Student: Which surface of the target does the binder cover?

Tutor: A mostly helical face, with greasy and aromatic side chains bordered by charged ones, on a sigma factor-like helix-turn-helix DNA-binding protein from the Bacillus cereus group. All structures and binding effects here are computed, not measured.

Student: The target reads: MQERRFNGDYAASDILIDLETAISTADLTDRQRQVLRLVYWDDLTQEMVGERLGVRQEAVKRHIRIAVVKISRVFECWARRGEGYKLTV

The starting 72-residue minibinder reads: SEDFLEIALEIVKELKKETKKDSDAEKFLNALEAWFNSRKKKGESISAREVAKLIKMYVDLAANEDDDDDDQ

Co-folded model of the target and the binder:
């Protein structure tokens, strides 16, 4: 997973750290984090993720929904507090 | 030349026009808009790749609004 975490945007440390920090902050399960990485960093379809993890596509859809909603709550919190990048300073 | 926050905000505004009211997808867009505005005020930037990931998350969330989940 480390290699996949770095295949994104190295130059935008604030941007990468903020999204990864949001994922770390959102209290996601290990499976939810794994599903996010496979879909959004490795560009696998939800069906392909289900096959790789040995779960039904419906379970993958549920993990994505829960994870993305939890991440959005972190974004709301940061925007409300004005702290969207404090972790990088 | 690298002001992708402004482009991202315009994309979010257009997507909100097509998003079901009171949905999780609408709430996600509202959260993105607020977060992007906060970052813009602080002089931050965002890459096109990061914007694309966030938009893809929205698309998947909107597609999942069919309530195909188990309530357990």
């Amino acid at each position: 997973m480390q290699e996949r975490r770095f295949n994104g945007d190295y130059a935008a440390s604030d941007i990468l750290i903020d999204l990864e920090t949001a994922i770390s902050t959102a209290d996601l399960t290990d499976r939810q984090r794994q599903v996010l990485r496979l879909v959004y960093w490795d560009d696998l379809t939800q069906e392909m993720v289900g096959e790789r993890l040995g779960v039904r596509q419906e379970a993958v859809k549920r993990h994505i929904r829960i994870a993305v909603v939890k991440i959005s709550r972190v974004f709301e919190c940061w925007a409300r507090r004005g702290e969207g990048y404090k972790l990088t300073v | 030349s690298e002001d992708f926050l402004e482009i991202a905000l315009e994309i979010v505004k257009e997507l909100k026009k097509e998003t079901k009211k009171d949905s999780d997808a609408e709430k996600f867009l509202n959260a993105l808009e607020a977060w992007f505005n906060s970052r813009k005020k602080k002089g931050e930037s965002i890459s096109a790749r990061e914007v694309a990931k966030l938009i893809k998350m929205y698309v998947d969330l909107a597609a999942n609004e069919d309530d195909d989940d188990d309530d357990q």

One variant has R49S, K53W and D69R. Binder K53 rests against target L19 and W41; the other two make no lasting contact.

Tutor: It scores far below the starting design, our incumbent, and cannot be placed reliably on the target. Tryptophan may crowd that site, but the swaps are not separated.

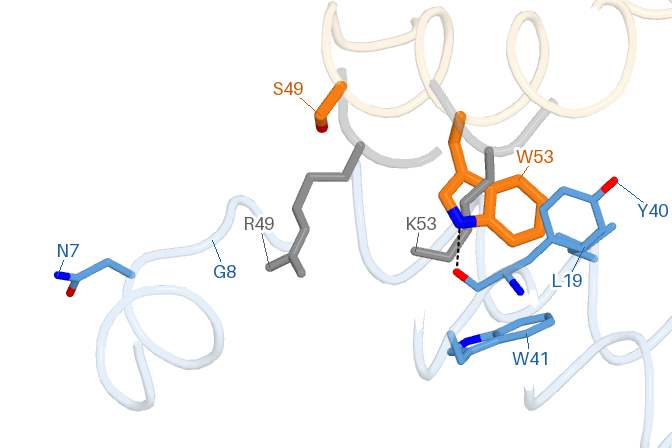
K53W and R49S near target L19, Y40 and W41, with old side chains gray, new ones orange and target residues blue. The close-ups each come from a single predicted structure, whose polar contacts are dashed; some don't hold up in repeat predictions, and the text doesn't count them.

Student: What about R49H, K53S and M57D? Binder R49 is free, K53 meets target L19 and W41, and M57 meets target Y40 and V68.

Tutor: Predicted affinity is much lower, with no dependable pose. Serine probably gives up greasy contact, while aspartate brings charge into a nonpolar patch.

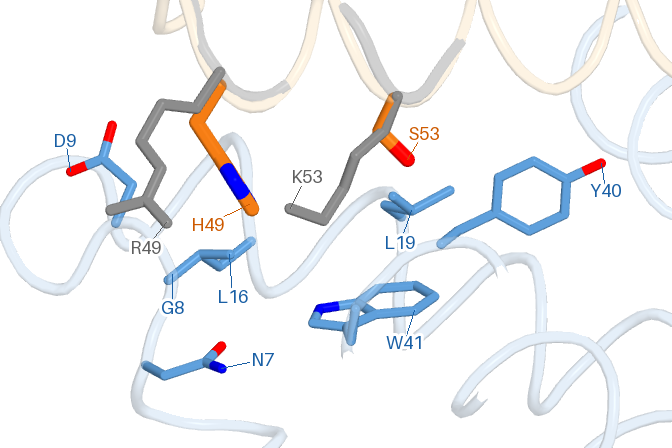
R49H and K53S, overlaid on the incumbent's pose, near target L19, Y40 and W41.

Student: Take K53M with N64E. Binder K53 touches target L19 and W41, and N64 hydrogen-bonds to the backbone of target K61.

Tutor: This comes out behind in the prediction. Methionine keeps both neighbors, while glutamate moves against target R65 and loses the hydrogen bond. Either that loss or lysine's missing charge could matter.

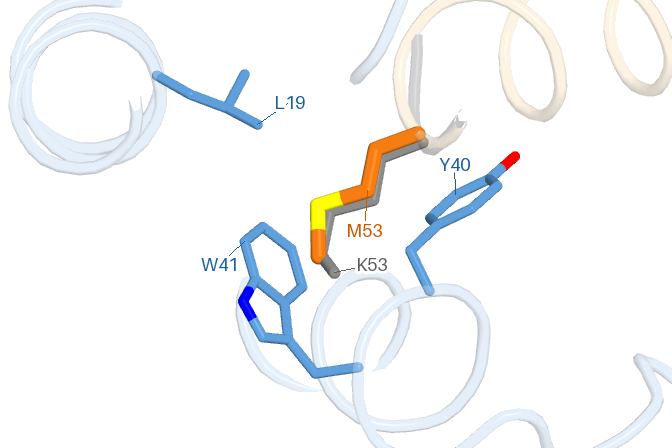
K53M beside target L19, Y40 and W41.

Student: And A31V, K42Q and D69Y? Binder A31 sits against target S72 and E76, K42 grazes the target's G82 loop, and D69 is free.

Tutor: The prediction hardly moves. Valine adds target F75 and glutamine bonds to the G82 backbone, but binder D24 loses target V69. The incumbent stays.

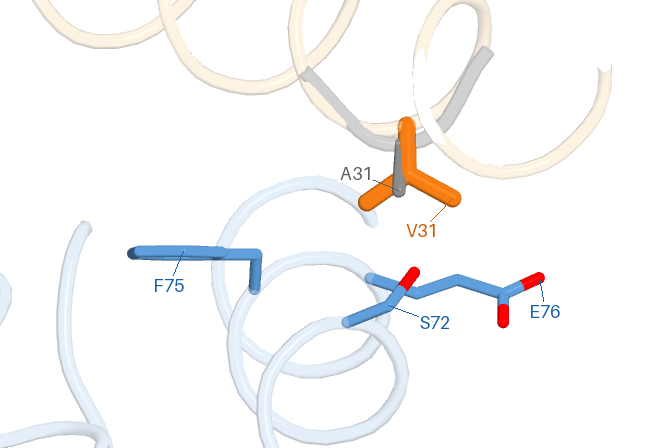
A31V beside target S72, F75 and E76.

Student: Suppose A31S, E50I and L54W. Binder A31 faces target S72 and E76, E50 touches target I15 and L19, and L54 touches target F75.

Tutor: The predicted effect is strongly negative, and the placement is uncertain. Tryptophan might be too large here, though its companions could be responsible.

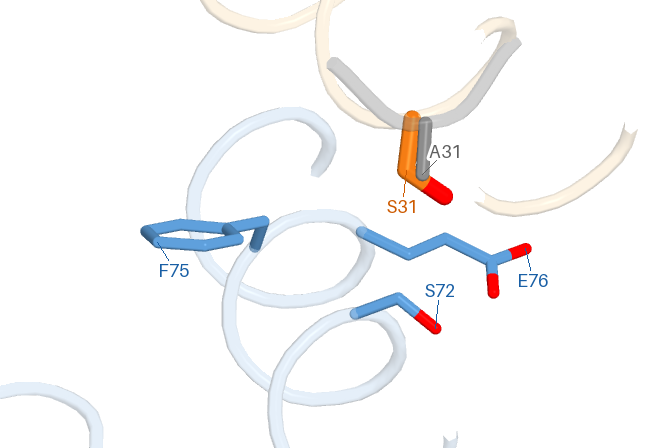
A31S near target S72, F75 and E76.

Student: How about S47W with K53M? Binder S47 skims target I15, and K53 lies on target L19 and W41.

Tutor: It scores below the incumbent. Tryptophan only brushes target S13, and methionine trades L19 for Y40. Both variants with K53M fall behind, hinting that lysine offers more than its greasy stem.

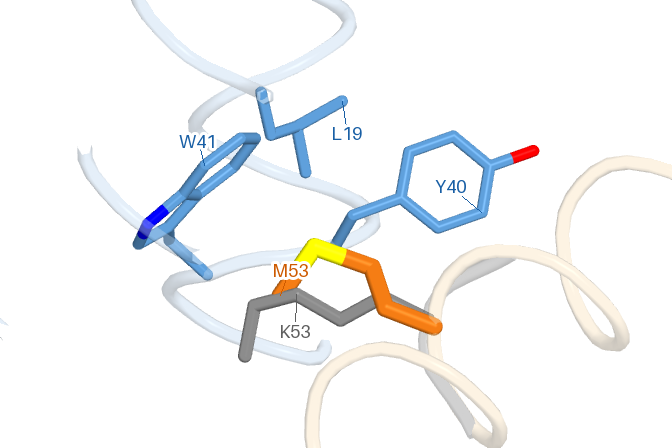
K53M with target L19, Y40 and W41.

Student: What of L32D and N64E? Binder L32 contacts target F75, and N64 bonds to target K61's backbone.

Tutor: Predicted affinity is far lower, and no reliable complex emerges. N64E appeared in a milder loss, so I suspect L32D, which puts a charge against an aromatic ring.

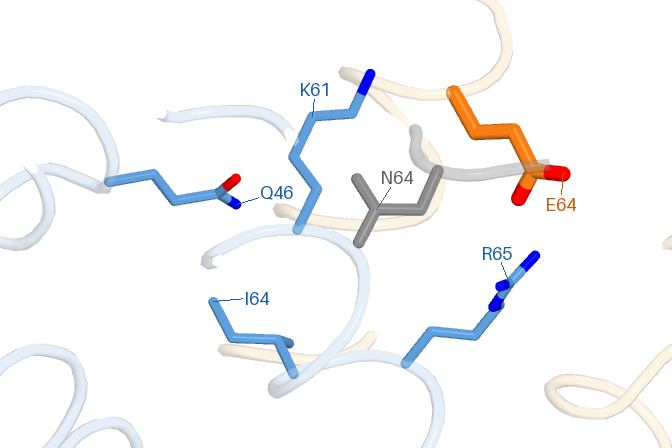
N64E, overlaid on the incumbent's pose, near target K61, I64 and R65.

Student: Consider A34G, I46L and K56L. Binder A34 grazes target A79 and I46 is free. K56 touches target Y40, bonds to the V39 backbone and forms a salt bridge with D43.

Tutor: This falls far behind in the prediction. Leucine keeps Y40 but cannot make either polar link, a likely cost. Glycine may also loosen its helix.

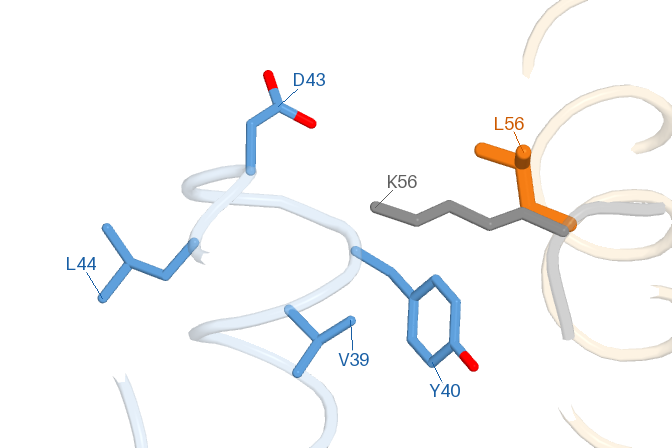
K56L beside target V39, Y40 and D43.

Student: And A31L, K42S and D60N? Binder A31 meets target S72 and E76, K42 skirts the target's G82 loop, and D60 hydrogen-bonds to target Y40.

Tutor: It scores well below the incumbent, without a trustworthy pose. Leucine may overfill alanine's space, or asparagine may partner the tyrosine less well.

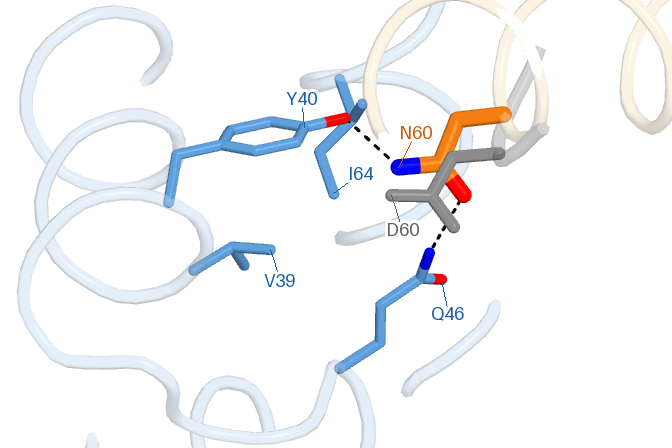
D60N near target V39, Y40 and Q46.

Student: Now E44Q with N64M. Binder E44 lies near the like charge of target D18, and N64 bonds to target K61's backbone.

Tutor: The predicted effect is positive, and this becomes the incumbent. Glutamine bonds to target I15's backbone, and methionine spreads across target K61, I64 and R65. Relieved repulsion and wider greasy contact could both contribute.

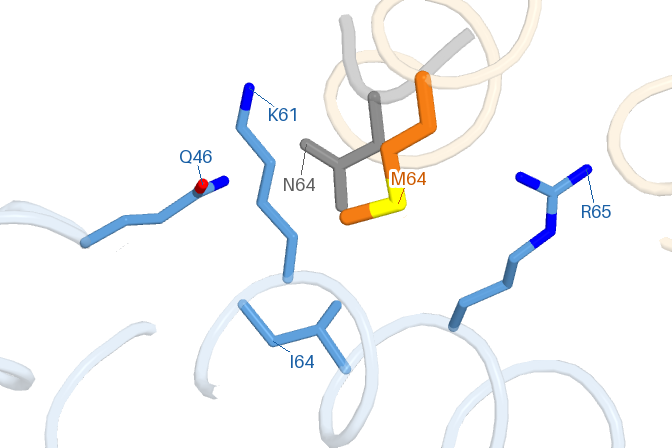
N64M beside target K61, I64 and R65.

Student: From there, A34W, L54F and M64W? Binder A34 brushes target A79, L54 touches target L19 and F75, and M64 covers target K61, I64 and R65.

Tutor: Predicted affinity is much lower. W34 reaches target W78 and W64 adds target Q46, but binder W35 loses W78 and binder E50 loses L19. The added bulk seems to displace existing contacts.

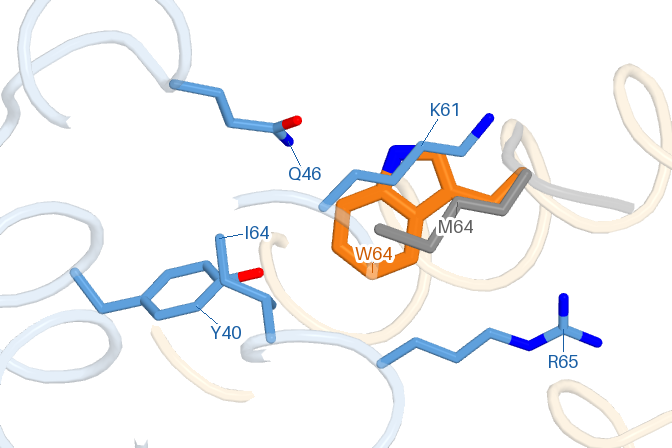
M64W among target Q46, K61, I64 and R65.

Student: What about L54M, D60G and E65R? Binder L54 meets target L19 and F75, D60 bonds to target Y40, and E65 is free.

Tutor: It comes out far behind in the prediction, its pose unresolved. Glycine cannot keep the side-chain bond to Y40, and arginine may repel target R65.

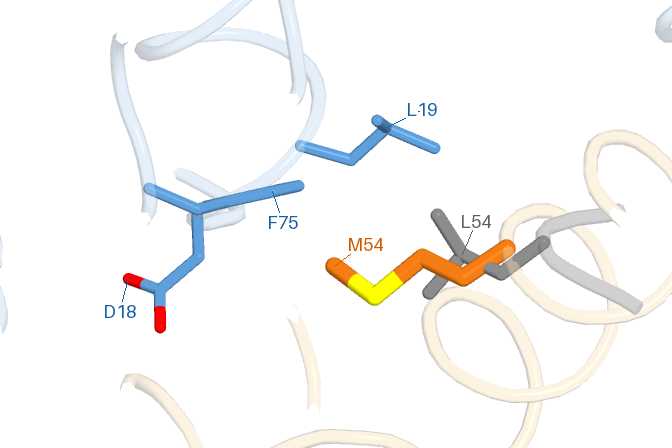
L54M near target D18, L19 and F75.

Student: Take A52E, L54Y and D67E. Binder A52 is free, L54 lies on target L19 and F75, and D67 pairs with target K61.

Tutor: It scores level with the incumbent, which stays. Tyrosine and E67 preserve their predecessors' contacts, though binder K53 loses a bond to target Y40's backbone.

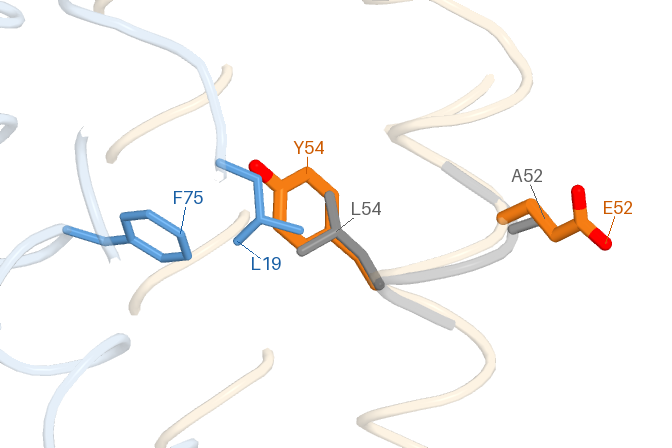
L54Y and A52E, with target L19 and F75.

Student: And K27L, R39K and L54Y? Binder K27 has no stable partner, R39 now just grazes target I17 and D18, and L54 touches target L19 and F75.

Tutor: Predicted affinity is higher, so all three carry forward. Leucine settles on target V69, S72 and R73, K39 forms a salt bridge with D18, and tyrosine keeps leucine's partners. Since the previous L54Y variant was level, the other swaps are likelier contributors, though neither is isolated.

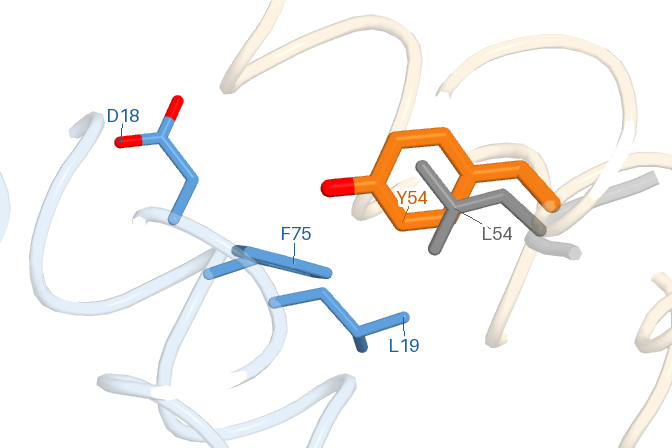
L54Y beside target D18, L19 and F75.

Student: Suppose L27I, A31Q and M64K. Binder L27 covers target V69, S72 and R73, A31 meets target S72 and E76, and M64 spans target K61, I64 and R65.

Tutor: The predicted effect is sharply negative, with no credible placement. Lysine would sit between positive target residues, and glutamine may be too large for alanine's spot.

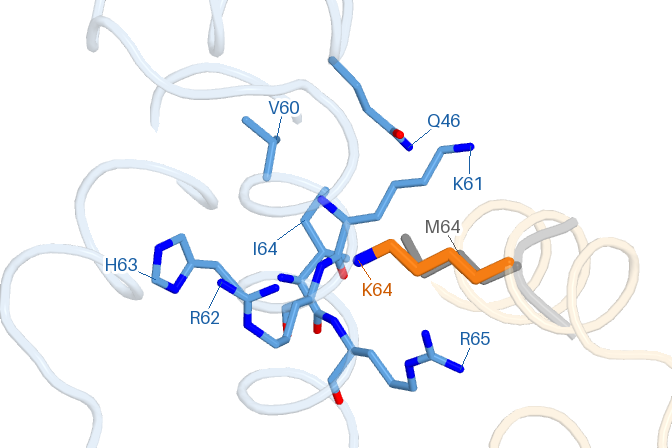
M64K, overlaid on the incumbent's pose, near target K61, I64 and R65.

Student: How about F28L, D60H and E65D? Binder F28 touches target V68, D60 bonds to target Y40, and E65 grazes target R65.

Tutor: Predicted affinity is essentially unchanged, so none is kept. Leucine retains V68, histidine retains the hydrogen bond, and D65 pairs with R65. Apparently Y40's partner need not be an acid.

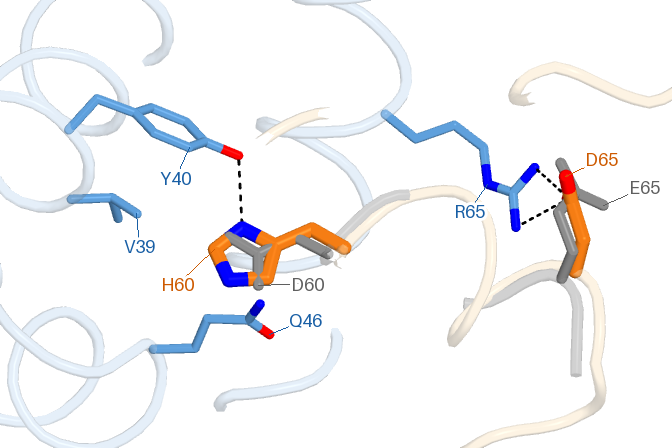
D60H and E65D with target Y40 and R65.

Student: What of L9R, D22G and V59E? None of these binder residues holds a contact with the target.

Tutor: The prediction is a tie, and the incumbent remains. The new residues also stay clear of the target, which probably explains it, although binder L27 loses target V69.

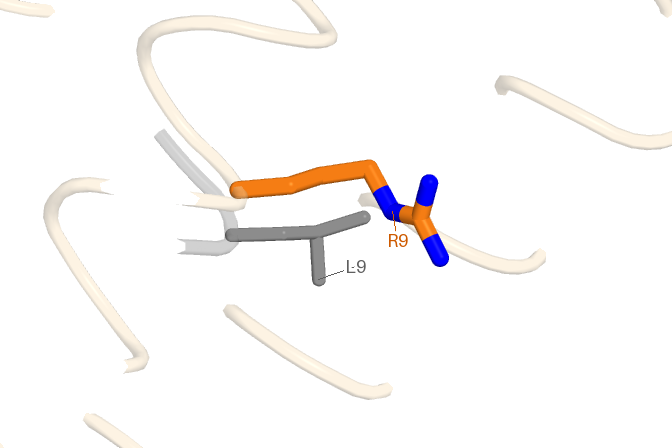
L9R, with no target residue close enough to draw.

Student: And D24Y with S38Q? Binder D24 touches target V69, and S38 touches target A79.

Tutor: It scores about the same. Tyrosine adds target R65 and glutamine bonds to target G82's backbone, while binder L27 loses V69. These may offset each other, but the contacts do not settle it.

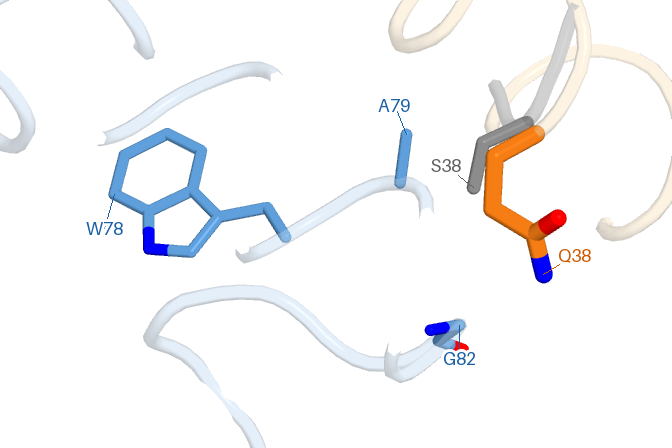
S38Q beside target W78, A79 and G82.

Student: Which design is best overall?

Tutor: The incumbent carrying K27L, R39K, E44Q, L54Y and N64M. It scores far above the start, with a confidently modelled interface.

Its sequence is: SEDFLEIALEIVKELKKETKKDSDAELFLNALEAWFNSKKKKGQSISAREVAKYIKMYVDLAAMEDDDDDDQ

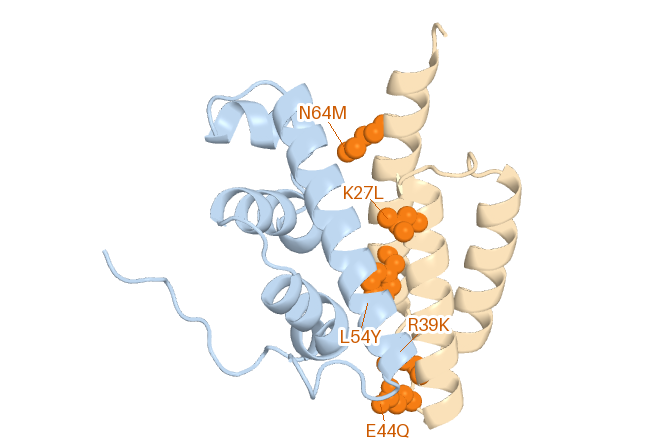
The final complex, target pale blue and binder pale orange, with side chains changed from the start as orange spheres.

Student: So what does this target want from a binder?

Tutor: The predictions favor nonpolar or aromatic side chains at binder 28, 32, 35, 54 and 57, covering target L19, Y40, V68 and F75. They favor leucine at 27 and methionine at 64 to extend that cover, and alanine or valine at 31.

Around it, they favor lysine at binder 53 against target W41, lysine at 56 for target D43, and a hydrogen-bond partner at 60 for target Y40. Near target D18, the favored pairing is lysine at 39 with neutral glutamine at 44.

They disfavor charge in the greasy center, like charges facing D18 or the K61 and R65 patch, and several bulky additions together. Because every variant combines swaps, each single-position preference remains an inference.